Biochemist: A histidine sits in a loop just ahead of a helix in our target, Altered inheritance of mitochondria protein 19 from Mucorales. The binder facing it is a nanobody, numbered sequentially along its chain.

Target: MTDNLFERIDKQSESPYPVWALSAFNLATVPASFRNAPGLPHPIVSIAFSAIFAGAGYVVNTGDSDNGSGIATAWGLSWAFLHAKKAILSRKPLPLALLGAVTVNTYIYGKKTLKVNGYL

Starting nanobody: QVQLQESGGGLVQAGGSLRLSCAASGNISGIDAVGWYRQAPGKERELVAGILISGGTYYADSVKGRFTISRDNAKNTVYLQMNSLKPEDTAVYYCAVRKFDLDDLGNDYKYWGQGTQVTVSS

In silico complex, binder last:
Amino acid sequence: MTDNLFERIDKQSESPYPVWALSAFNLATVPASFRNAPGLPHPIVSIAFSAIFAGAGYVVNTGDSDNGSGIATAWGLSWAFLHAKKAILSRKPLPLALLGAVTVNTYIYGKKTLKVNGYL
Amino acid sequence: QVQLQESGGGLVQAGGSLRLSCAASGNISGIDAVGWYRQAPGKERELVAGILISGGTYYADSVKGRFTISRDNAKNTVYLQMNSLKPEDTAVYYCAVRKFDLDDLGNDYKYWGQGTQVTVSS
């Protein structure tokens, strides 16, 4: 077997689909956020992150996965800094699933970003 | 800071009507939703009706068709018209607002009034 888990993760950072899926997930939580479902970001904030992640995926899709990964990483970390505590404390499936998706995305694209900048 | 004052509660017979008012004052910029909640003794607070800054409205199934939420932007006041009241509607009714605030980017209703008692007798 010539592939291993880390090689598969590296290939995912060249694809826009993980960050586009995260964009769609953020957007899909907006109706619940308007109805004050616990542990979610403000609806305007969720729409803004969805747009940012869609843009990151577009940059990756044009072949510029170095800059696209940087965008996804920076804003994934920002999402976690702003919302992770409330998501964890809510103990509800939806905000926890969103936090999980952000974490996985940030790991995938963050690994690429660290490689590009010479830290890995 | 947002200050909320509810009024219009009281005792009414079943089938009757009341109109609750919620007047907002203070720093009201950034308010994007107003909600009416109610809490009966020994029960959790529940969202009864809400109105978005866009004009969209929400009603709980238990009150749909009987309660109407509306807004007077000139007076910074939100109204809840409660018609065909039932004894099950007896509760303390709270006005709450959600505000976009850079200090907290969550979706929580942060500002609450002190509540007004609504009692529906049979």
């Amino acid at each position: 077997m010539t592939d291993n888990l880390f090689e598969r993760i590296d290939k995912q950072s060249e694809s826009p689909y993980p960050v586009w899926a995260l964009s769609a997930f953020n957007l899909a939580t907006v109706p619940a956020s308007f109805r004050n479902a616990p542990g979610l970001p403000h609806p305007i904030v969720s729409i803004a992150f969805s747009a940012i992640f869609a843009g990151a995926g577009y940059v990756v899709n044009t072949g510029d996965s170095d800059n696209g990964s940087g965008i996804a990483t920076a804003w994934g970390l920002s999402w976690a800094f702003l919302h992770a505590k409330k998501a964890i404390l809510s103990r509800k499936p939806l905000p926890l699933a969103l936090l999980g998706a952000v974490t996985v995305n940030t790991y995938i694209y963050g690994k690429k970003t660290l490689k590009v900048n010479g830290y890995l | 800071q947002v200050q909320l004052q509810e009024s219009g509660g009281g005792l009414v017979q079943a089938g009757g009507s009341l109109r609750l008012s919620c007047a907002a004052s203070g720093n009201i910029s950034g308010i994007d939703a107003v909600g009416w909640y109610r809490q009966a003794p020994g029960k959790e607070r529940e969202l009864v009706a809400g109105i978005l800054i866009s004009g969209g409205t929400y009603y709980a199934d238990s009150v749909k068709g009987r309660f109407t939420i509306s807004r007077d932007n000139a007076k910074n006041t939100v109204y809840l018209q409660m018609n065909s009241l039932k004894p099950e509607d007896t509760a303390v009714y709270y006005c709450a607002v959600r505000k976009f605030d850079l200090d907290d980017l969550g979706n929580d209703y942060k500002y609450w009034g002190q509540g007004t008692q609504v009692t529906v007798s049979s």

Structural biologist: That histidine is H42, and the site also includes the target's F34, R35, N36 and K86. Every structure and outcome here is computed, and none comes from a binding experiment.

Biochemist: What do L52I, Y58F, K99H and G106S do to the nanobody?

Structural biologist: Together they give a predicted gain, and this variant becomes the reference. In CDR2, I52 and F58 keep their predecessors' contacts with the target's F34 and R35. In CDR3, H99 has no stable partner, while S106 hydrogen-bonds to the target's K86, which glycine only brushed. That bond may contribute, but no substitution is isolated.

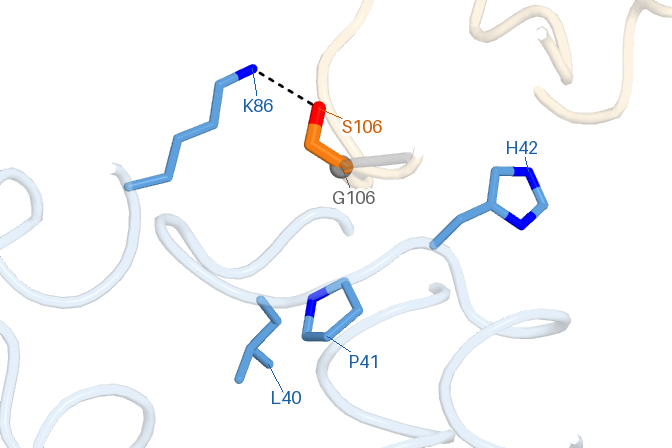
G106S near the target's L40, P41, H42 and K86, with the old side chain gray, the new one orange and target residues blue. Throughout, dashed lines are the polar contacts of just the one model drawn; the text counts only contacts that most of the models share.

Biochemist: And I52G with F100I?

Structural biologist: The predicted outcome is essentially unchanged, so the reference stays. G52 nearly loses touch with the target's F34, while I100 in CDR3 rests against H42 as phenylalanine did. Neither original side chain seems indispensable.

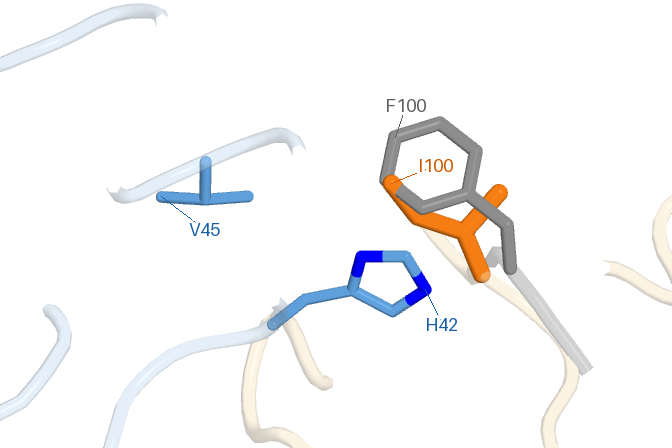
F100I beside the target's H42 and V45.

Biochemist: How about D104P and D108Y?

Structural biologist: The variant is far less likely to bind, by the model. Both CDR3 aspartates form salt bridges with the target's K86 in the reference. Removing their charges, or constraining the loop with proline, could be responsible, but the variant cannot be placed reliably.

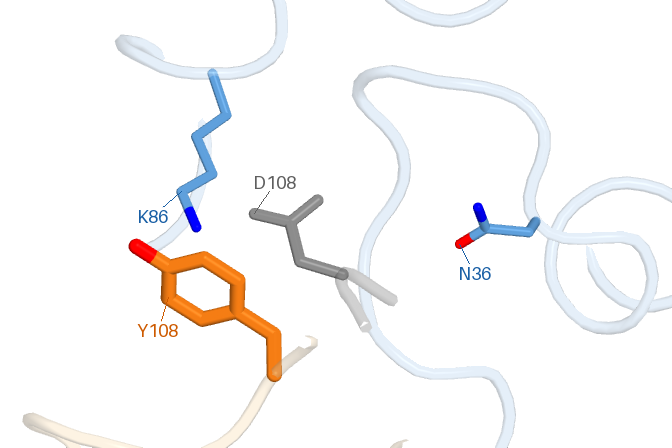
D108Y laid onto the earlier design's pose, with the target's N36 and K86.

Biochemist: Then G30L, F100L, S106D and D108S?

Structural biologist: A large predicted loss, with no dependable pose. G30 in CDR1 had no lasting contact, F100 lay against the target's H42, and S106 and D108 engaged K86. Moving the negative charge along the loop evidently does not rescue this combination.

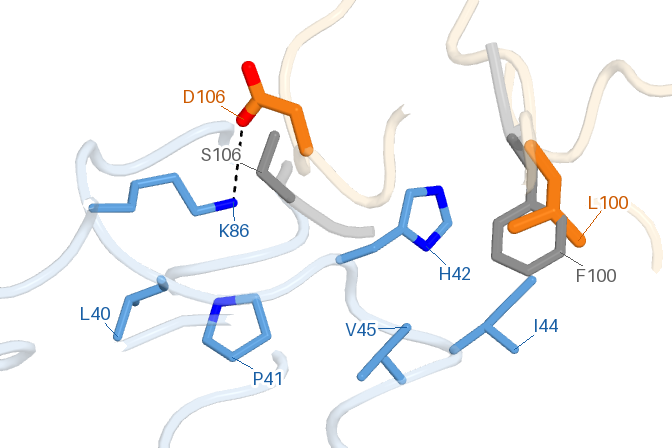
S106D and F100L near the target's H42, I44, V45 and K86.

Biochemist: What of R98N, L105Q, S106N and N107Q?

Structural biologist: They are expected to hurt badly. In the reference's CDR3, R98 and N107 hydrogen-bond to the backbone of the target's S33, S106 bonds to K86, and L105 nestles against V45 and L82. Glutamine would suit that hydrophobic patch poorly, though the new contacts are too uncertain to read.

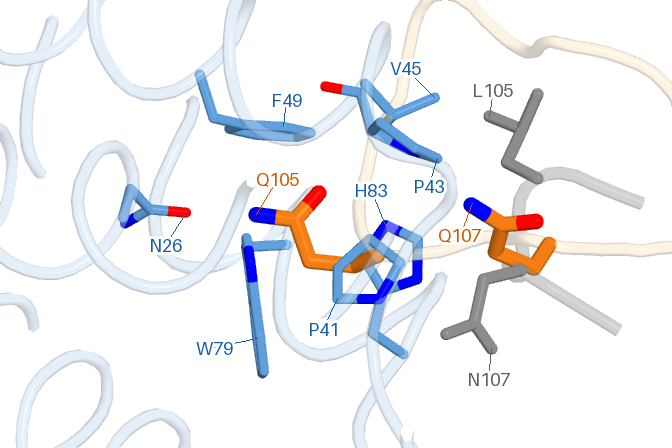
N107Q and L105Q laid onto the earlier design's pose, near the target's P41, P43, V45 and H83.

Biochemist: Suppose we take F58E, R98Q, F100L and N107P.

Structural biologist: The model makes binding much less likely and finds no settled arrangement. The substitutions remove the rings lying against the target's R35 and H42 and shorten residue 98. Proline also lacks the amide through which N107 can bond to the backbone of the target's S33 and A37.

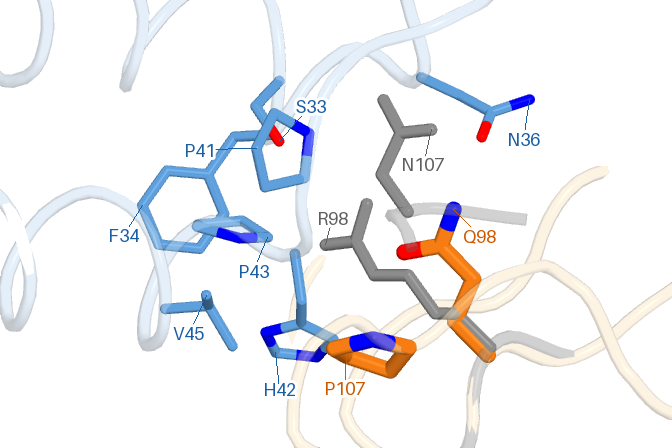
N107P and R98Q laid onto the earlier design's pose, near the target's S33, F34, N36 and H42.

Biochemist: And just R98H with N107I?

Structural biologist: The predicted loss is severe, and the placement unclear. Histidine lacks the reach of R98, which extends to the target's S33, H42 and P43, and isoleucine's side chain cannot hydrogen-bond as N107 does. Either could matter.

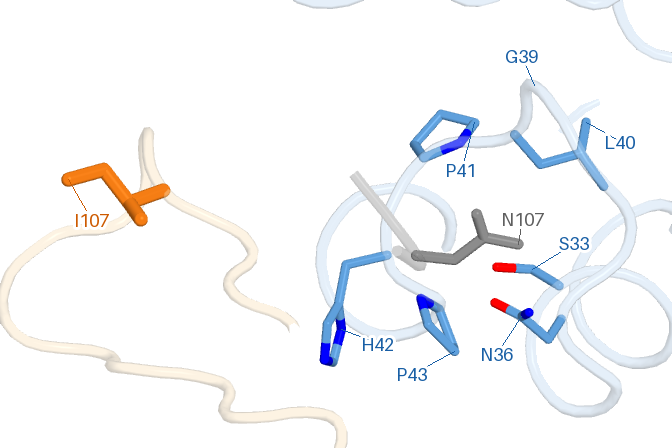
N107I laid onto the earlier design's pose, near the target's S33, N36 and L40.

Biochemist: What about R98L and N107H?

Structural biologist: That pair is expected to hurt greatly, and leaves no trustworthy pose. Leucine gives up arginine's bond to the target's S33. Histidine can hydrogen-bond, but perhaps its ring fits poorly where asparagine met the backbone.

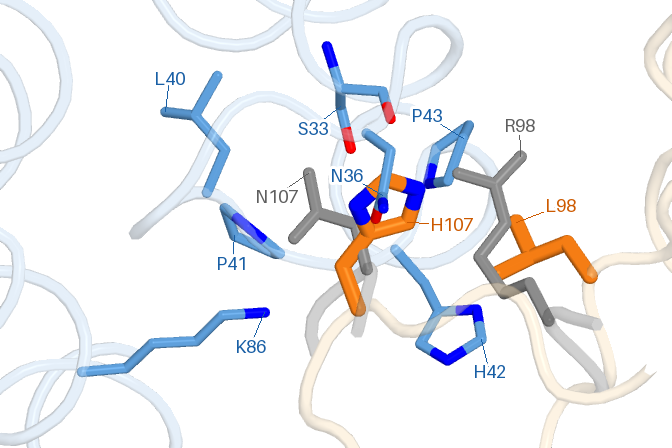
N107H and R98L near the target's S33, N36, H42 and P43.

Biochemist: How do F100L and S106D fare alone?

Structural biologist: They bring a steep predicted loss, with the binder's position unresolved. The old residues touched the target's H42 and K86. Since isoleucine was tolerated at 100, I suspect D106, a third acid close to D104 and D108, but leucine is not cleared.

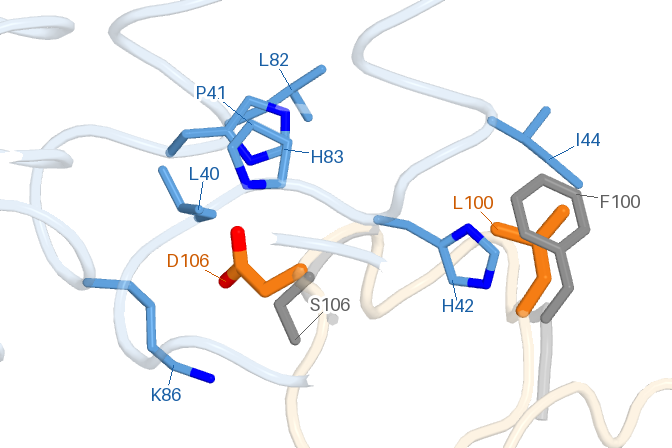
S106D and F100L near the target's H42, I44 and K86.

Biochemist: And S54G with R98M?

Structural biologist: A large predicted gain makes this the new reference. Position 54 in CDR2 has no lasting contact before or after. M98 gives up arginine's bond to the target's S33 and lies against F34, H42 and P43, where a flexible, uncharged chain plausibly fits well, though G54 may contribute. The binder's A33 and F58 now reach F34 too, and D32 reaches I44. Meanwhile, D104 and S106 lose their bonds to K86, and N107 its backbone bond to L40.

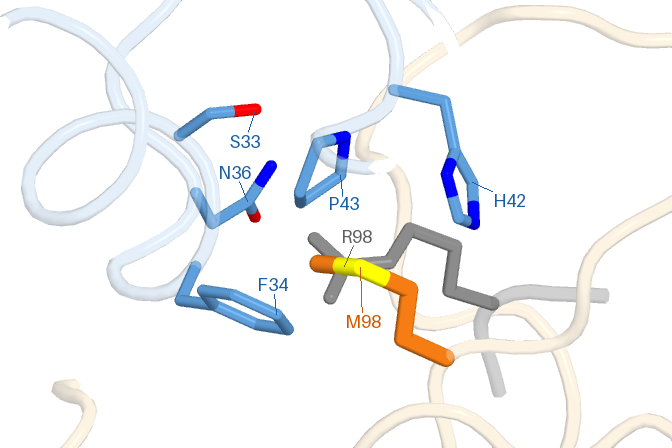
R98M among the target's S33, F34, N36, H42 and P43.

Biochemist: What happens with A33G and F58M?

Structural biologist: By the model, the variant is much less likely to bind. Glycine in CDR1 loses alanine's contact with the target's F34, while M58 still touches F34 and R35. Framework residue Y37 loses its bond to the target's N36. The bonds to K86 and L40 return, apparently without compensating.

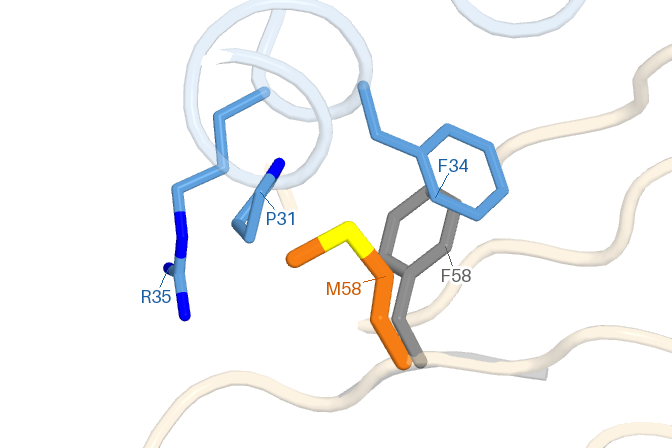
F58M with the target's P31, F34 and R35, the old binder laid onto the new pose.

Biochemist: And D32E with N107P?

Structural biologist: They are expected to hurt considerably. E32 still touches the target's H42 and I44 but loses aspartate's hydrogen bond to H42. P107 sits against S33, L40 and P41, without asparagine's bonds to S33, N36 and A37. The binder's Y37 and Y59 also lose bonds to N36 and R35, although L105 gains a contact with H83. Touching this stretch seems a poor substitute for hydrogen-bonding to it.

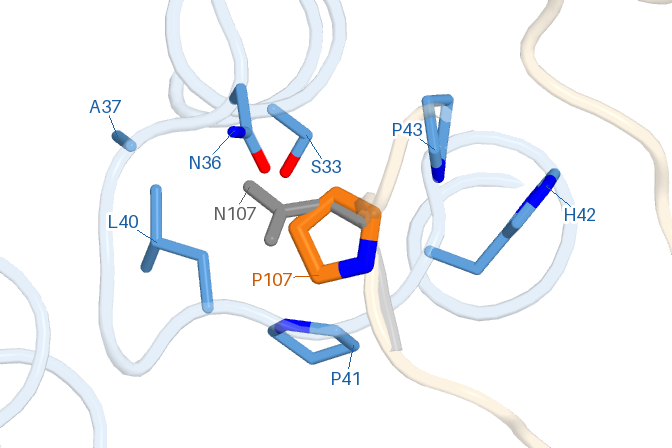
N107P near the target's S33, N36, A37, L40 and P41.

Biochemist: What about F58Y, M98R, S106D and N107S?

Structural biologist: The predicted loss is large, and no pose is convincing. Two substitutions restore starting residues where F58 and M98 flank the target's F34. D106 adds charge near K86, and serine may be too short for the bonds N107 makes.

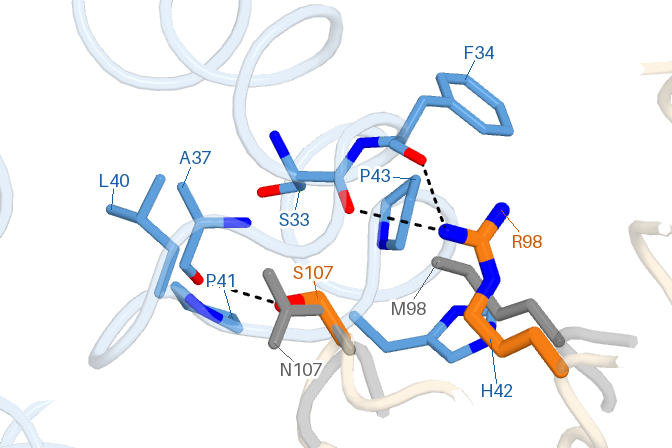
N107S and M98R near the target's S33, F34, A37 and H42.

Biochemist: How do S106G and Y109L do?

Structural biologist: Binding becomes far less likely in the model, which cannot dock the variant securely. S106 only grazes the target, whereas Y109 in CDR3 bonds to the backbone of the target's F34 and leans on N36. Losing tyrosine is the likelier cause, though glycine could loosen the loop.

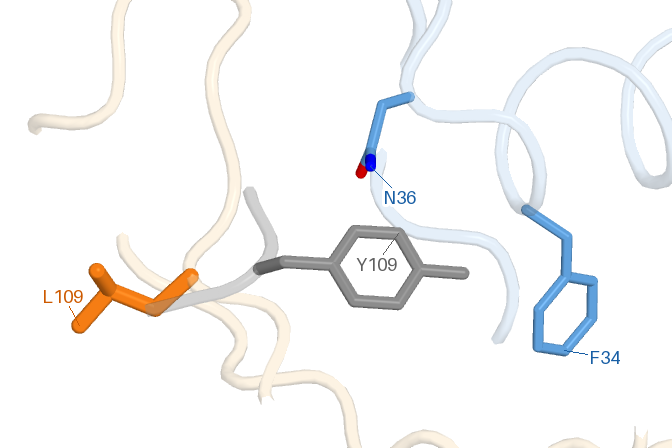
Y109L beside the target's F34 and N36.

Biochemist: And F58Y with S106D?

Structural biologist: A heavy predicted loss, even though D106 forms a salt bridge with the target's K86. Y58 keeps R35 but loses F34, and the binder's Y59 loses its backbone bond to R35. Those contacts may be worth more than the added ion pair.

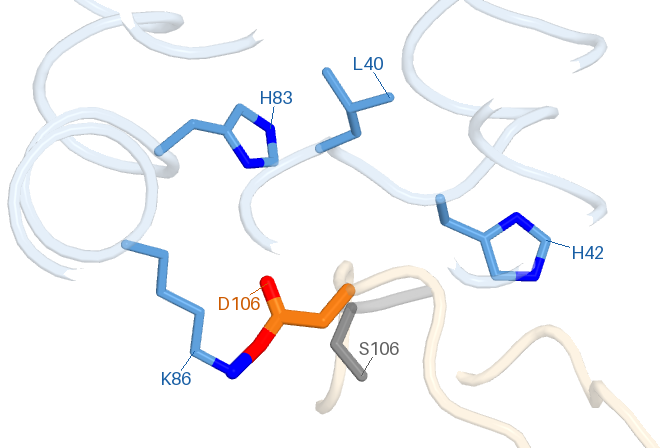
S106D near the target's L40, H42, H83 and K86.

Biochemist: What of I52V, S106D, N107S and Y109H?

Structural biologist: They are expected to hurt sharply. Valine shortens a side chain touching the target's F34, D106 adds an acid, and replacing N107 and Y109 puts the bonds along S33 to A37 at risk. Without a credible pose, the cause stays open.

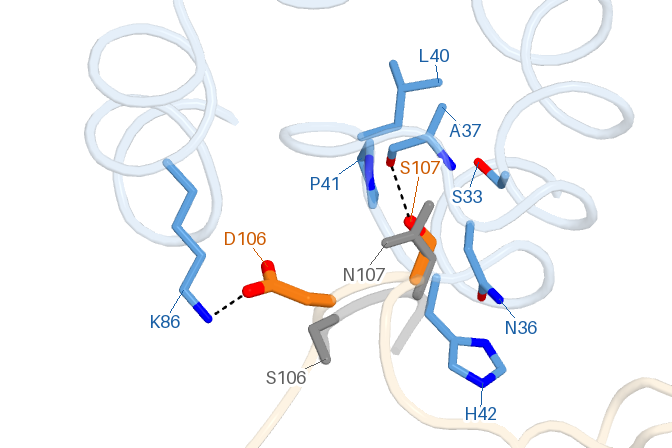
N107S and S106D near the target's S33, N36, A37 and K86.

Biochemist: Which design comes out best overall?

Structural biologist: The one carrying L52I, S54G, Y58F, R98M, K99H and G106S. By the model it is far more likely to bind than the start, with moderate confidence in its interface.

Final nanobody: QVQLQESGGGLVQAGGSLRLSCAASGNISGIDAVGWYRQAPGKERELVAGIIIGGGTFYADSVKGRFTISRDNAKNTVYLQMNSLKPEDTAVYYCAVMHFDLDDLSNDYKYWGQGTQVTVSS

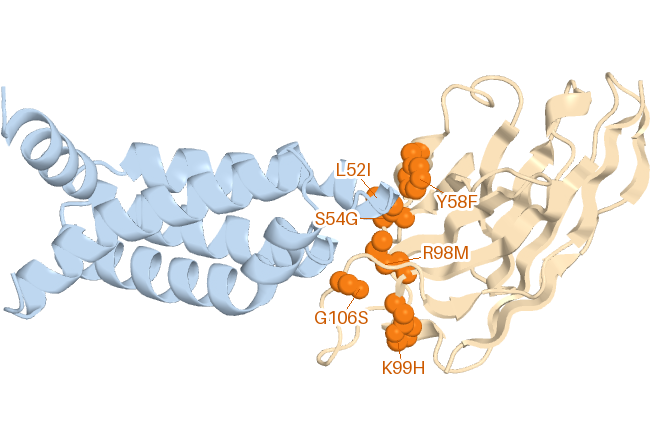
The whole final complex, with the target pale blue, the binder pale orange and side chains that differ from the start as orange spheres.

Biochemist: So what does this target want from a binder?

Structural biologist: The predictions favor nonpolar side chains around its F34: the binder's A33, F58 and M98, with I52 apparently less critical. Around the target's H42, they favor a hydrogen bond from D32, phenylalanine or isoleucine at 100, and L105, which bonds backbone to backbone and covers V45 and L82. The target's S33 to A37 stretch suits precise hydrogen-bonding partners, chiefly N107 and Y109, supported by Y37 and Y59.

They argue against replacing N107, putting aspartate at 106 or removing both D104 and D108, and against trading contacts with the target's F34 for bonds to K86. Because the substitutions always come in groups, each of these preferences remains an inference.